The binder covers a patch of β-strands and connecting loops, where charged and polar side chains are interspersed with hydrophobic ones. This surface belongs to a putative auto-transporter adhesin head GIN domain-containing protein from Vibrio, and the sequence shown may be just one domain of it. The binder is a nanobody of 115 residues. All structures and effects on binding come from prediction, not laboratory measurement.

Target sequence: MVARGESSGSVKGVNKELDALKYSCSNGKFEISTKAKVAIKDGYMFELANGSLTKLTLNGAQKVEITELAAKNFHLAVNGAGKSSLLGQVEHLSVSLNGAAQVDASALESQTGKVKVNGSGLVRLNVSSELNAKVNGSGRIEYIGEPKSLEAKVNGVGSISLMQ

Starting nanobody: QVQLQESGGGLVQAGGSLRLSCAVSGISEVIRVMYWYRQAPGKQRELVAIITRGGRARYADSAKGRFTISRDNTKNTVYLQMDNLKPEDTAVYYCNALVNFEHYWGQGTQVTVSS

Backbone model:
């Protein structure tokens, strides 16, 4: 199955797991979910090359790579335990991670980042000017870059640190 | 299993050049991003350069204008050309590859720049 919007994309997975996939796309916003009754063993692999994408919501345990991000603002919401990788550049990145997922935006050049991790997940990001980061629980936020403004708050046993 | 092997480090006089290489083996998936990091004695590891699958490169401020990252996707190899080297570039240089949502590190190669 190939997910298409204003740009091209592809989806890889086993046939049985592909049938459990739900998605919607409109006006630069994309949402991917899995059906609640299906155990996903290997997950889905999405490759999206969509420079106009401004929002992505991932519900479940998907594996997603987004290349060629170029929006002014980009928001990623992850609810579950999937893995995602974001590449490109944006001015303002916002990430909300609820659960145990992993988000790697270390190759997404961002001027500002606003990141909230609720649970035990991991967000990596690359910021040049400003980082506002919050961890509630045992999760981690790791960053690269030398932001001039860094606001970091950890409620729990998690961490916010340079990527090692 | 994925393995990264750096080479090309060594001792060089200030103002000289070195070219580092990092070959990635044991891979059946696409390498999304390749990175060069360095760690000087007593310092935290820091990013030097990033190159994406499509060849788009970014540099830390300390490397801009002097270092060039490139990659050969047919050989799964990333390079770092380092010109006009300064004593403060002395560090262990590490290769990192993003493969299947995981980062893999090489063992590092020592670069020493003498005055």

Residues are numbered sequentially along each chain, not by an antibody convention. Every substitution is in the nanobody. Each design is built on, and compared with, the baseline, meaning the best sequence up to that point.

## Design 1: T52D

Engineered into the starting nanobody, T52D is predicted to tighten binding. This CDR2 position rests against target L87 as either threonine or aspartate, so its own contact does not explain the gain. Nearby, binder R58 acquires a hydrogen bond to the backbone of target A107, which suggests that the aspartate helps indirectly by organizing the loop. T52D enters the baseline.

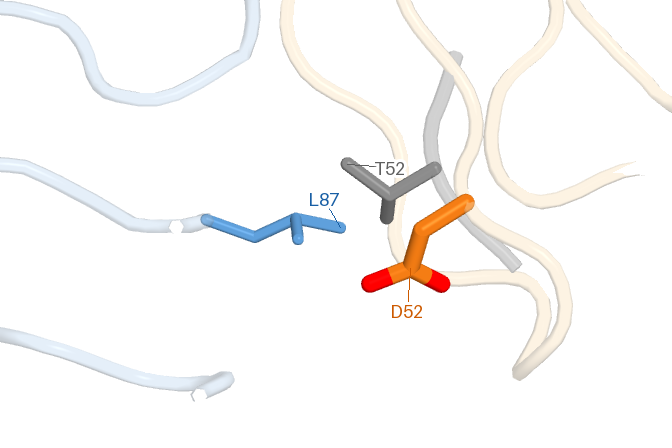
T52D beside target L87, with the old side chain in gray, the new one in orange and target residues in blue. Each close-up shows one of several predicted models, with close polar atoms joined by dashes; some don't hold up in repeat predictions, and the text doesn't count them.

## Design 2: Y35W and R58E

Should Y35W and R58E be made, predicted recognition of the target deteriorates sharply. In the baseline, Y35 of CDR1 hydrogen-bonds to target S106, and R58 of CDR2 forms a salt bridge with target E109 alongside its bond to A107. The variant has no reliable binding arrangement. Glutamate may be repelled by E109, and tryptophan may crowd S106, but the two effects cannot be separated. Neither substitution is kept.

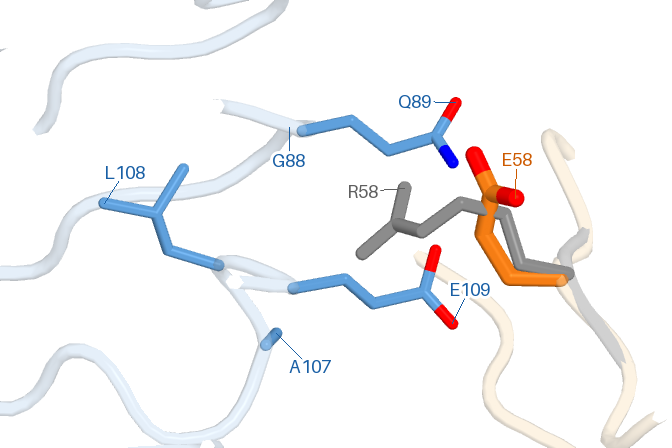
R58E laid onto the baseline pose, with target G88, Q89, A107, L108 and E109.

## Design 3: V33I

Variant V33I shows a large loss in predicted affinity. The CDR1 valine nestles against target L87 and A107, whereas with isoleucine the nanobody cannot be placed with confidence. A single added methylene may be more than this spot can hold in the present arrangement. The baseline retains valine.

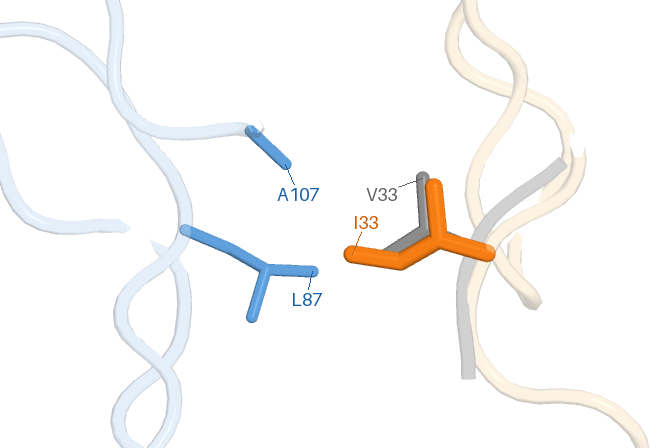
V33I with target L87 and A107.

## Design 4: R32S and R56T

Following R32S and R56T, modelled binding is essentially unaltered. In CDR1, R32 gives up contact with target M45, and its salt bridge to target E65 becomes a hydrogen bond from serine. In CDR2, R56 loses its salt bridge to target E68, and threonine finds no lasting partner. These ion pairs appear dispensable, perhaps because exposed charges are nearly as well served by water. The baseline stands.

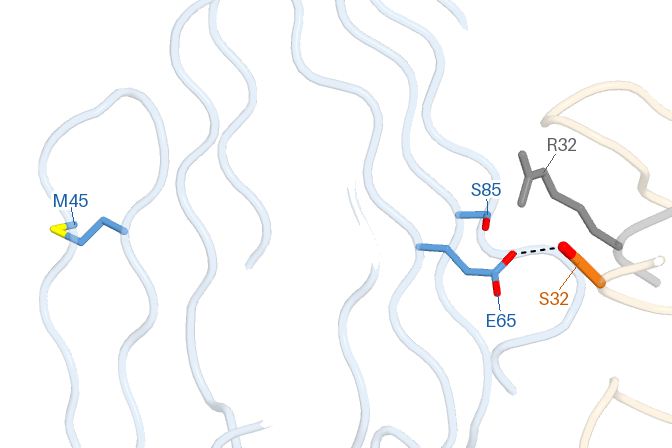
R32S with target M45, E65 and S85.

## Design 5: L98Q

Once L98Q is in the sequence, predicted affinity is lower. The CDR3 leucine lies against target D104, while glutamine hydrogen-bonds to both D104 and target S85. An amide must shed water to enter an interface, and the new bonds may not repay that cost and the loss of leucine's packing. Leucine stays.

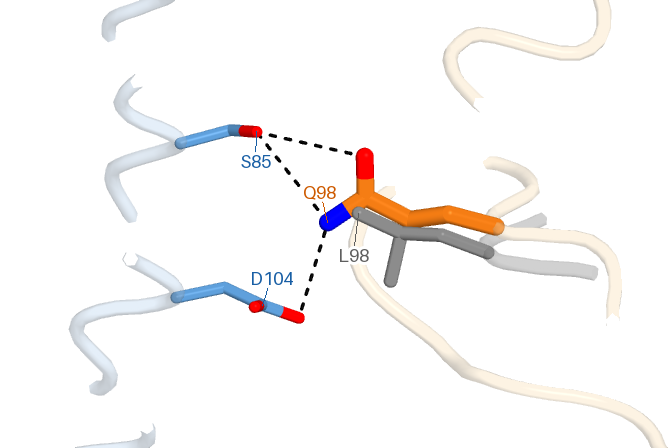
L98Q with target S85 and D104.

## Design 6: Y35T and L98N

For Y35T with L98N, the computed change in binding is a large decrease. Threonine is probably too short to reproduce the contact of Y35 with target S106, and asparagine again puts an amide where L98 meets target D104. No dependable pose emerges, and either substitution could be responsible. Both are set aside.

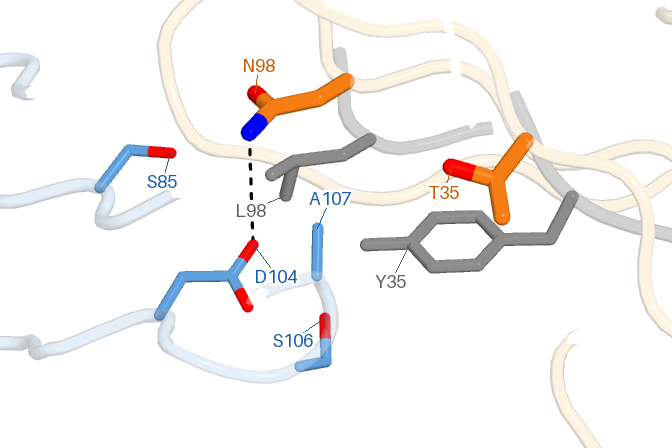
Y35T and L98N with target S85, D104, S106 and A107.

## Design 7: R32N and I50W

Introduced together, R32N and I50W loosen predicted binding. Like serine, N32 trades the salt bridge to target E65 for a hydrogen bond. In CDR2, W50 touches target A107 as isoleucine does, but binder Y35 loses its packing against target S106 and binder R58 its bond to A107. The bulky indole may be displacing its neighbors, although asparagine could share the blame. The baseline is unchanged.

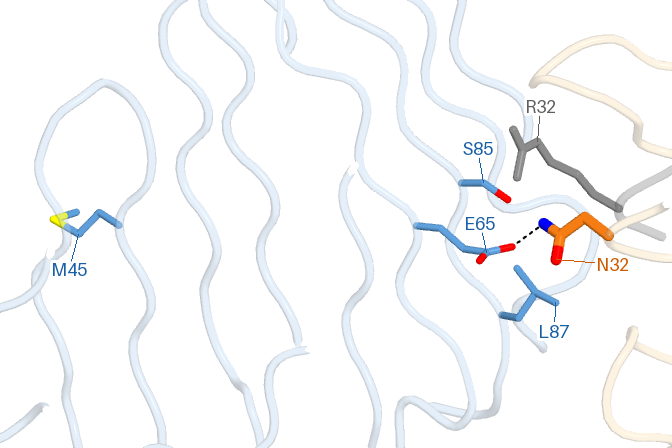
R32N with target M45, E65, S85 and L87.

## Design 8: V33I and H103Y

With V33I and H103Y, recognition is predicted to improve greatly. The nanobody shifts on the target, and I33 moves from the valine's place at target L87 and A107 to lie against D104. In CDR3, Y103 preserves the histidine's hydrogen bond to D104 and its packing on target R124, while releasing S106 and M163. Binder Y35 now also bonds to D104 and touches M163, and framework Y37 takes over from W105 at target Q164.

Since V33I alone is strongly unfavorable on the same baseline, tyrosine evidently changes its effect, perhaps by supporting a pose with room for isoleucine. H103Y is not tested alone. Both substitutions enter the baseline.

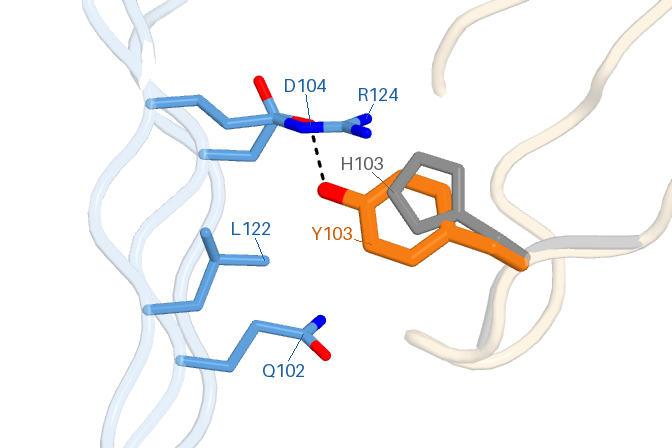
H103Y with target Q102, D104, L122 and R124, the old binder laid onto the new pose.

## Design 9: R58N

Variant R58N shows no appreciable change in predicted affinity. The salt bridge to target E109 disappears, but asparagine still touches that residue and adds a hydrogen bond to target N126. The exchange seems even, implying that this position needs no positive charge. The baseline keeps arginine.

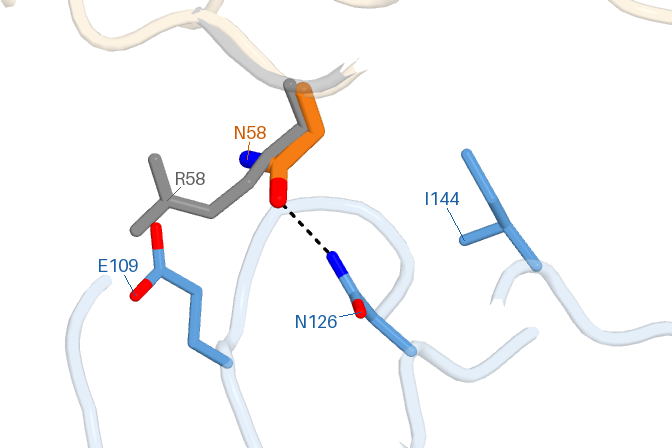
R58N with target E109, N126 and I144.

## Design 10: I50M and Y103L

Following I50M and Y103L, modelled binding is greatly reduced. In the baseline, I50 fits against target S106 and I144, while Y103 bonds to target D104 and leans on R124. The variant yields no trustworthy pose. Leucine has neither a hydrogen-bonding group nor a flat ring, and methionine is more flexible than isoleucine, so either could be at fault. Neither is adopted.

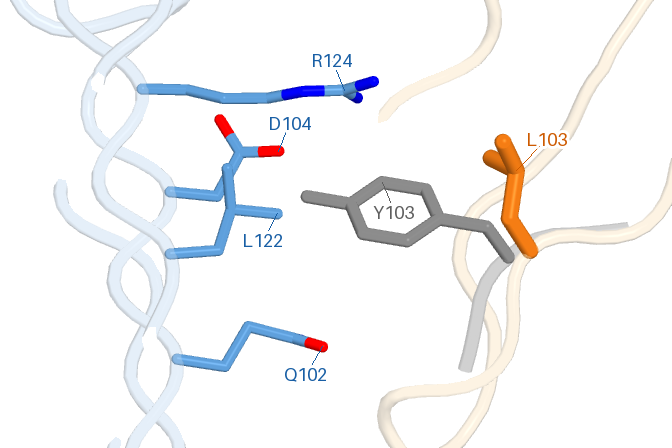
Y103L laid onto the baseline pose, with target Q102, D104, L122 and R124.

## Design 11: R32T and R58N

Once R32T and R58N are in place, predicted affinity is higher. Threonine gives up the arginine's salt bridges to target E47 and E65, instead hydrogen-bonding to E65 and fitting against both it and L87. N58 bonds to target E109 and N126, and binder I33 gains contact with target A107.

Because R58N alone is neutral, the gain points to threonine, at least in the company of N58. Its compact, branched side chain may seat CDR1 more closely. Both substitutions join the baseline.

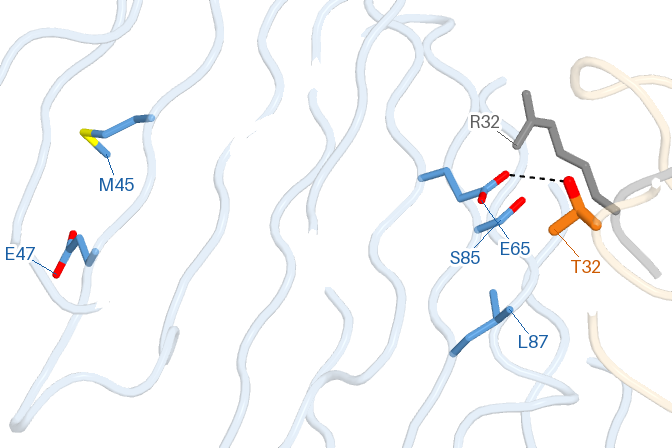
R32T with target M45, E47, E65, S85 and L87.

## Design 12: E29Y and N100D

For E29Y with N100D, the computed change in binding is negligible. Binder E29, in CDR1, loses its salt bridge to target K29, and binder N100, in CDR3, only grazes target E6 and K29 to begin with. Neither replacement makes a persistent contact, so both positions appear peripheral. The baseline stands.

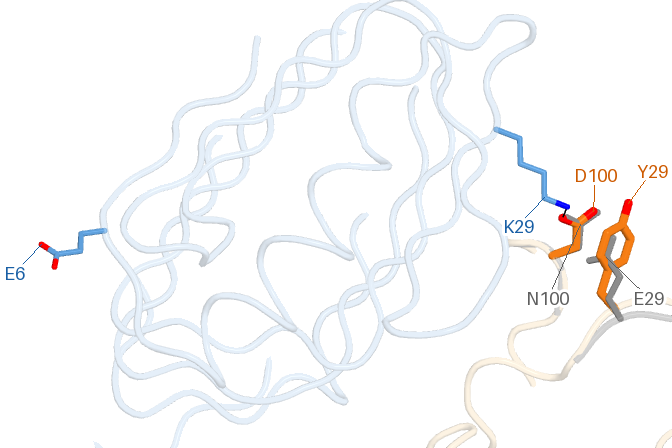
E29Y and N100D with target E6 and K29.

## Design 13: N96W

Engineered into the baseline, N96W is predicted to weaken binding. The asparagine, at the base of CDR3, has no stable target contact, whereas tryptophan reaches target Q164. However, framework Q44 loses its packing on Q164, framework L47 leaves target M163, and binder T32 no longer packs against target E65. Although binder Y35 and Y37 gain hydrogen bonds, the large ring seems to disturb more than it adds. Asparagine remains.

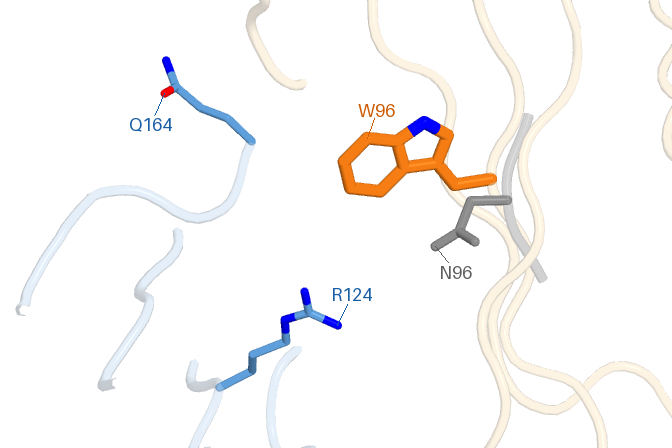
N96W with target R124 and Q164.

## Design 14: R53L and R56K

Should R53L and R56K be made, predicted recognition continues much as before. In CDR2, L53 keeps the contact with target L87 and loses the salt bridge to target E65, but also removes a positive charge from beside target R4. K56 gives up the salt bridge to target E109 while bonding to the backbone of target A107 as well as G88. Gains and losses may cancel, and both arginines stay.

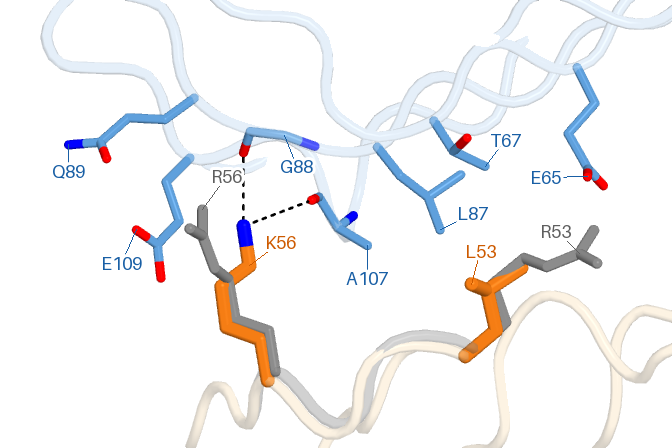
R53L and R56K with target E65, T67, L87, G88, Q89, A107 and E109.

## Design 15: T32V

Variant T32V has about the same predicted affinity as the baseline. Valine matches threonine's shape and fits against target E65 and L87, but cannot form the hydrogen bond to E65. Compact packing therefore seems to matter more here than the hydroxyl. Threonine is retained.

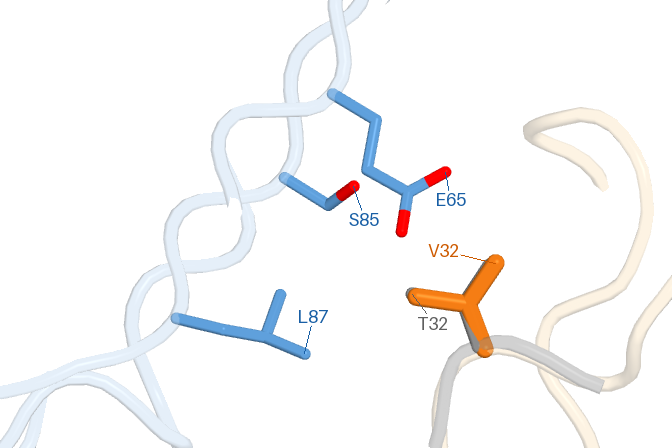
T32V with target E65, S85 and L87.

## Design 16: F101L

Following F101L, modelled binding is practically unaltered. The CDR3 phenylalanine lies across target K63, V64, E65 and K83, with a backbone hydrogen bond to target Q102. Leucine preserves all of this and also touches target M45, S84 and S85, to no clear advantage. The site apparently accepts a sizeable hydrophobic group whether or not it is aromatic. The baseline keeps phenylalanine.

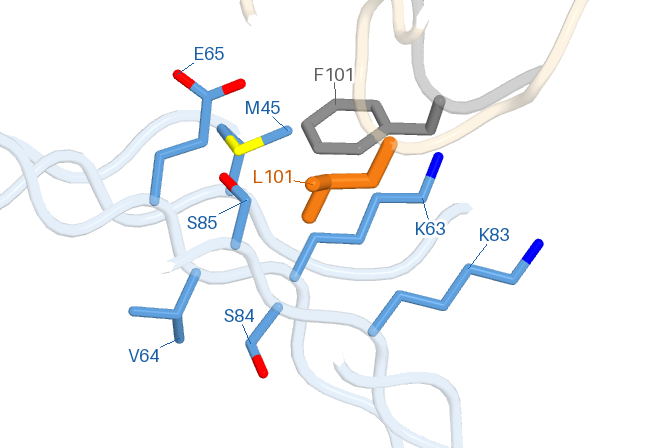
F101L with target M45, K63, V64, E65, K83, S84 and S85.

## Design 17: I50A

Once I50A is in the sequence, affinity is expected to be lower. Isoleucine spans target S106, I144 and M163, and alanine holds steady contact with none of them. Binder N58 also loses its hold on target E109. Truncation probably leaves a largely hydrophobic space unfilled, and the substitution is not kept.

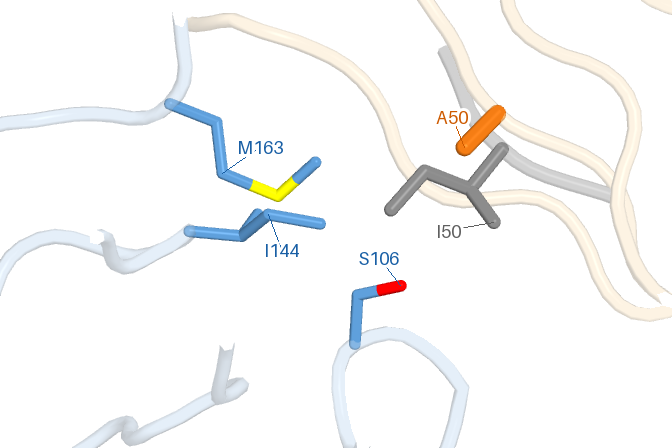
I50A with target S106, I144 and M163.

## The resulting nanobody

The best overall is design 11, which carries R32T, V33I, T52D, R58N and H103Y. It has a confidently modelled interface and is predicted to bind far better than the starting nanobody.

Final sequence: QVQLQESGGGLVQAGGSLRLSCAVSGISEVITIMYWYRQAPGKQRELVAIIDRGGRANYADSAKGRFTISRDNTKNTVYLQMDNLKPEDTAVYYCNALVNFEYYWGQGTQVTVSS

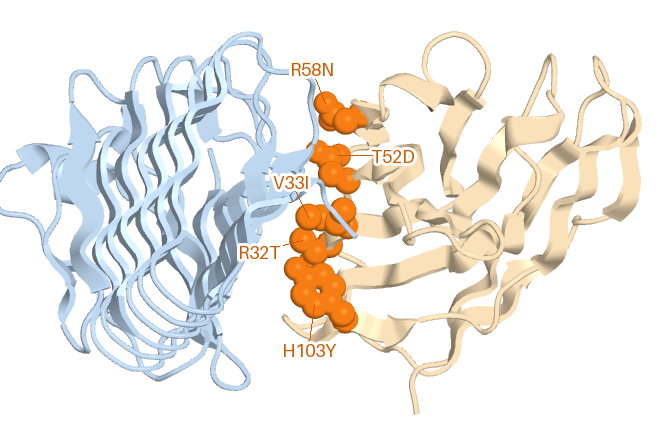
The final complex, with the target in pale blue, the binder in pale orange and side chains that differ from the start as orange spheres.

## What the target wants

The predictions favor a close fit around target D104 and the neighboring hydrophobic residues. Binder Y35 and Y103 hydrogen-bond to D104 while resting on target M163 and R124, respectively, and L98 packs against it. Binder position 50 suits isoleucine, which reaches target I144 and M163. Near target L87, the predictions favor aspartate at binder position 52 and a small branched residue, threonine or valine, at 32. Isoleucine at 33 is favored only in the company of Y103.

Binder position 101 takes phenylalanine or leucine, and 58 takes arginine or asparagine beside target E109. The salt bridges from binder positions 29, 53 and 56 appear replaceable.

The predictions disfavor alanine at binder position 50, glutamine at 98 and tryptophan at 96. Replacing either Y35 or Y103, changing I50 to tryptophan or methionine, and placing an acid at 58 are also suspect, though each is seen only alongside another substitution. On this surface, side chains that fit the available space appear to matter more than added hydrogen bonds or salt bridges.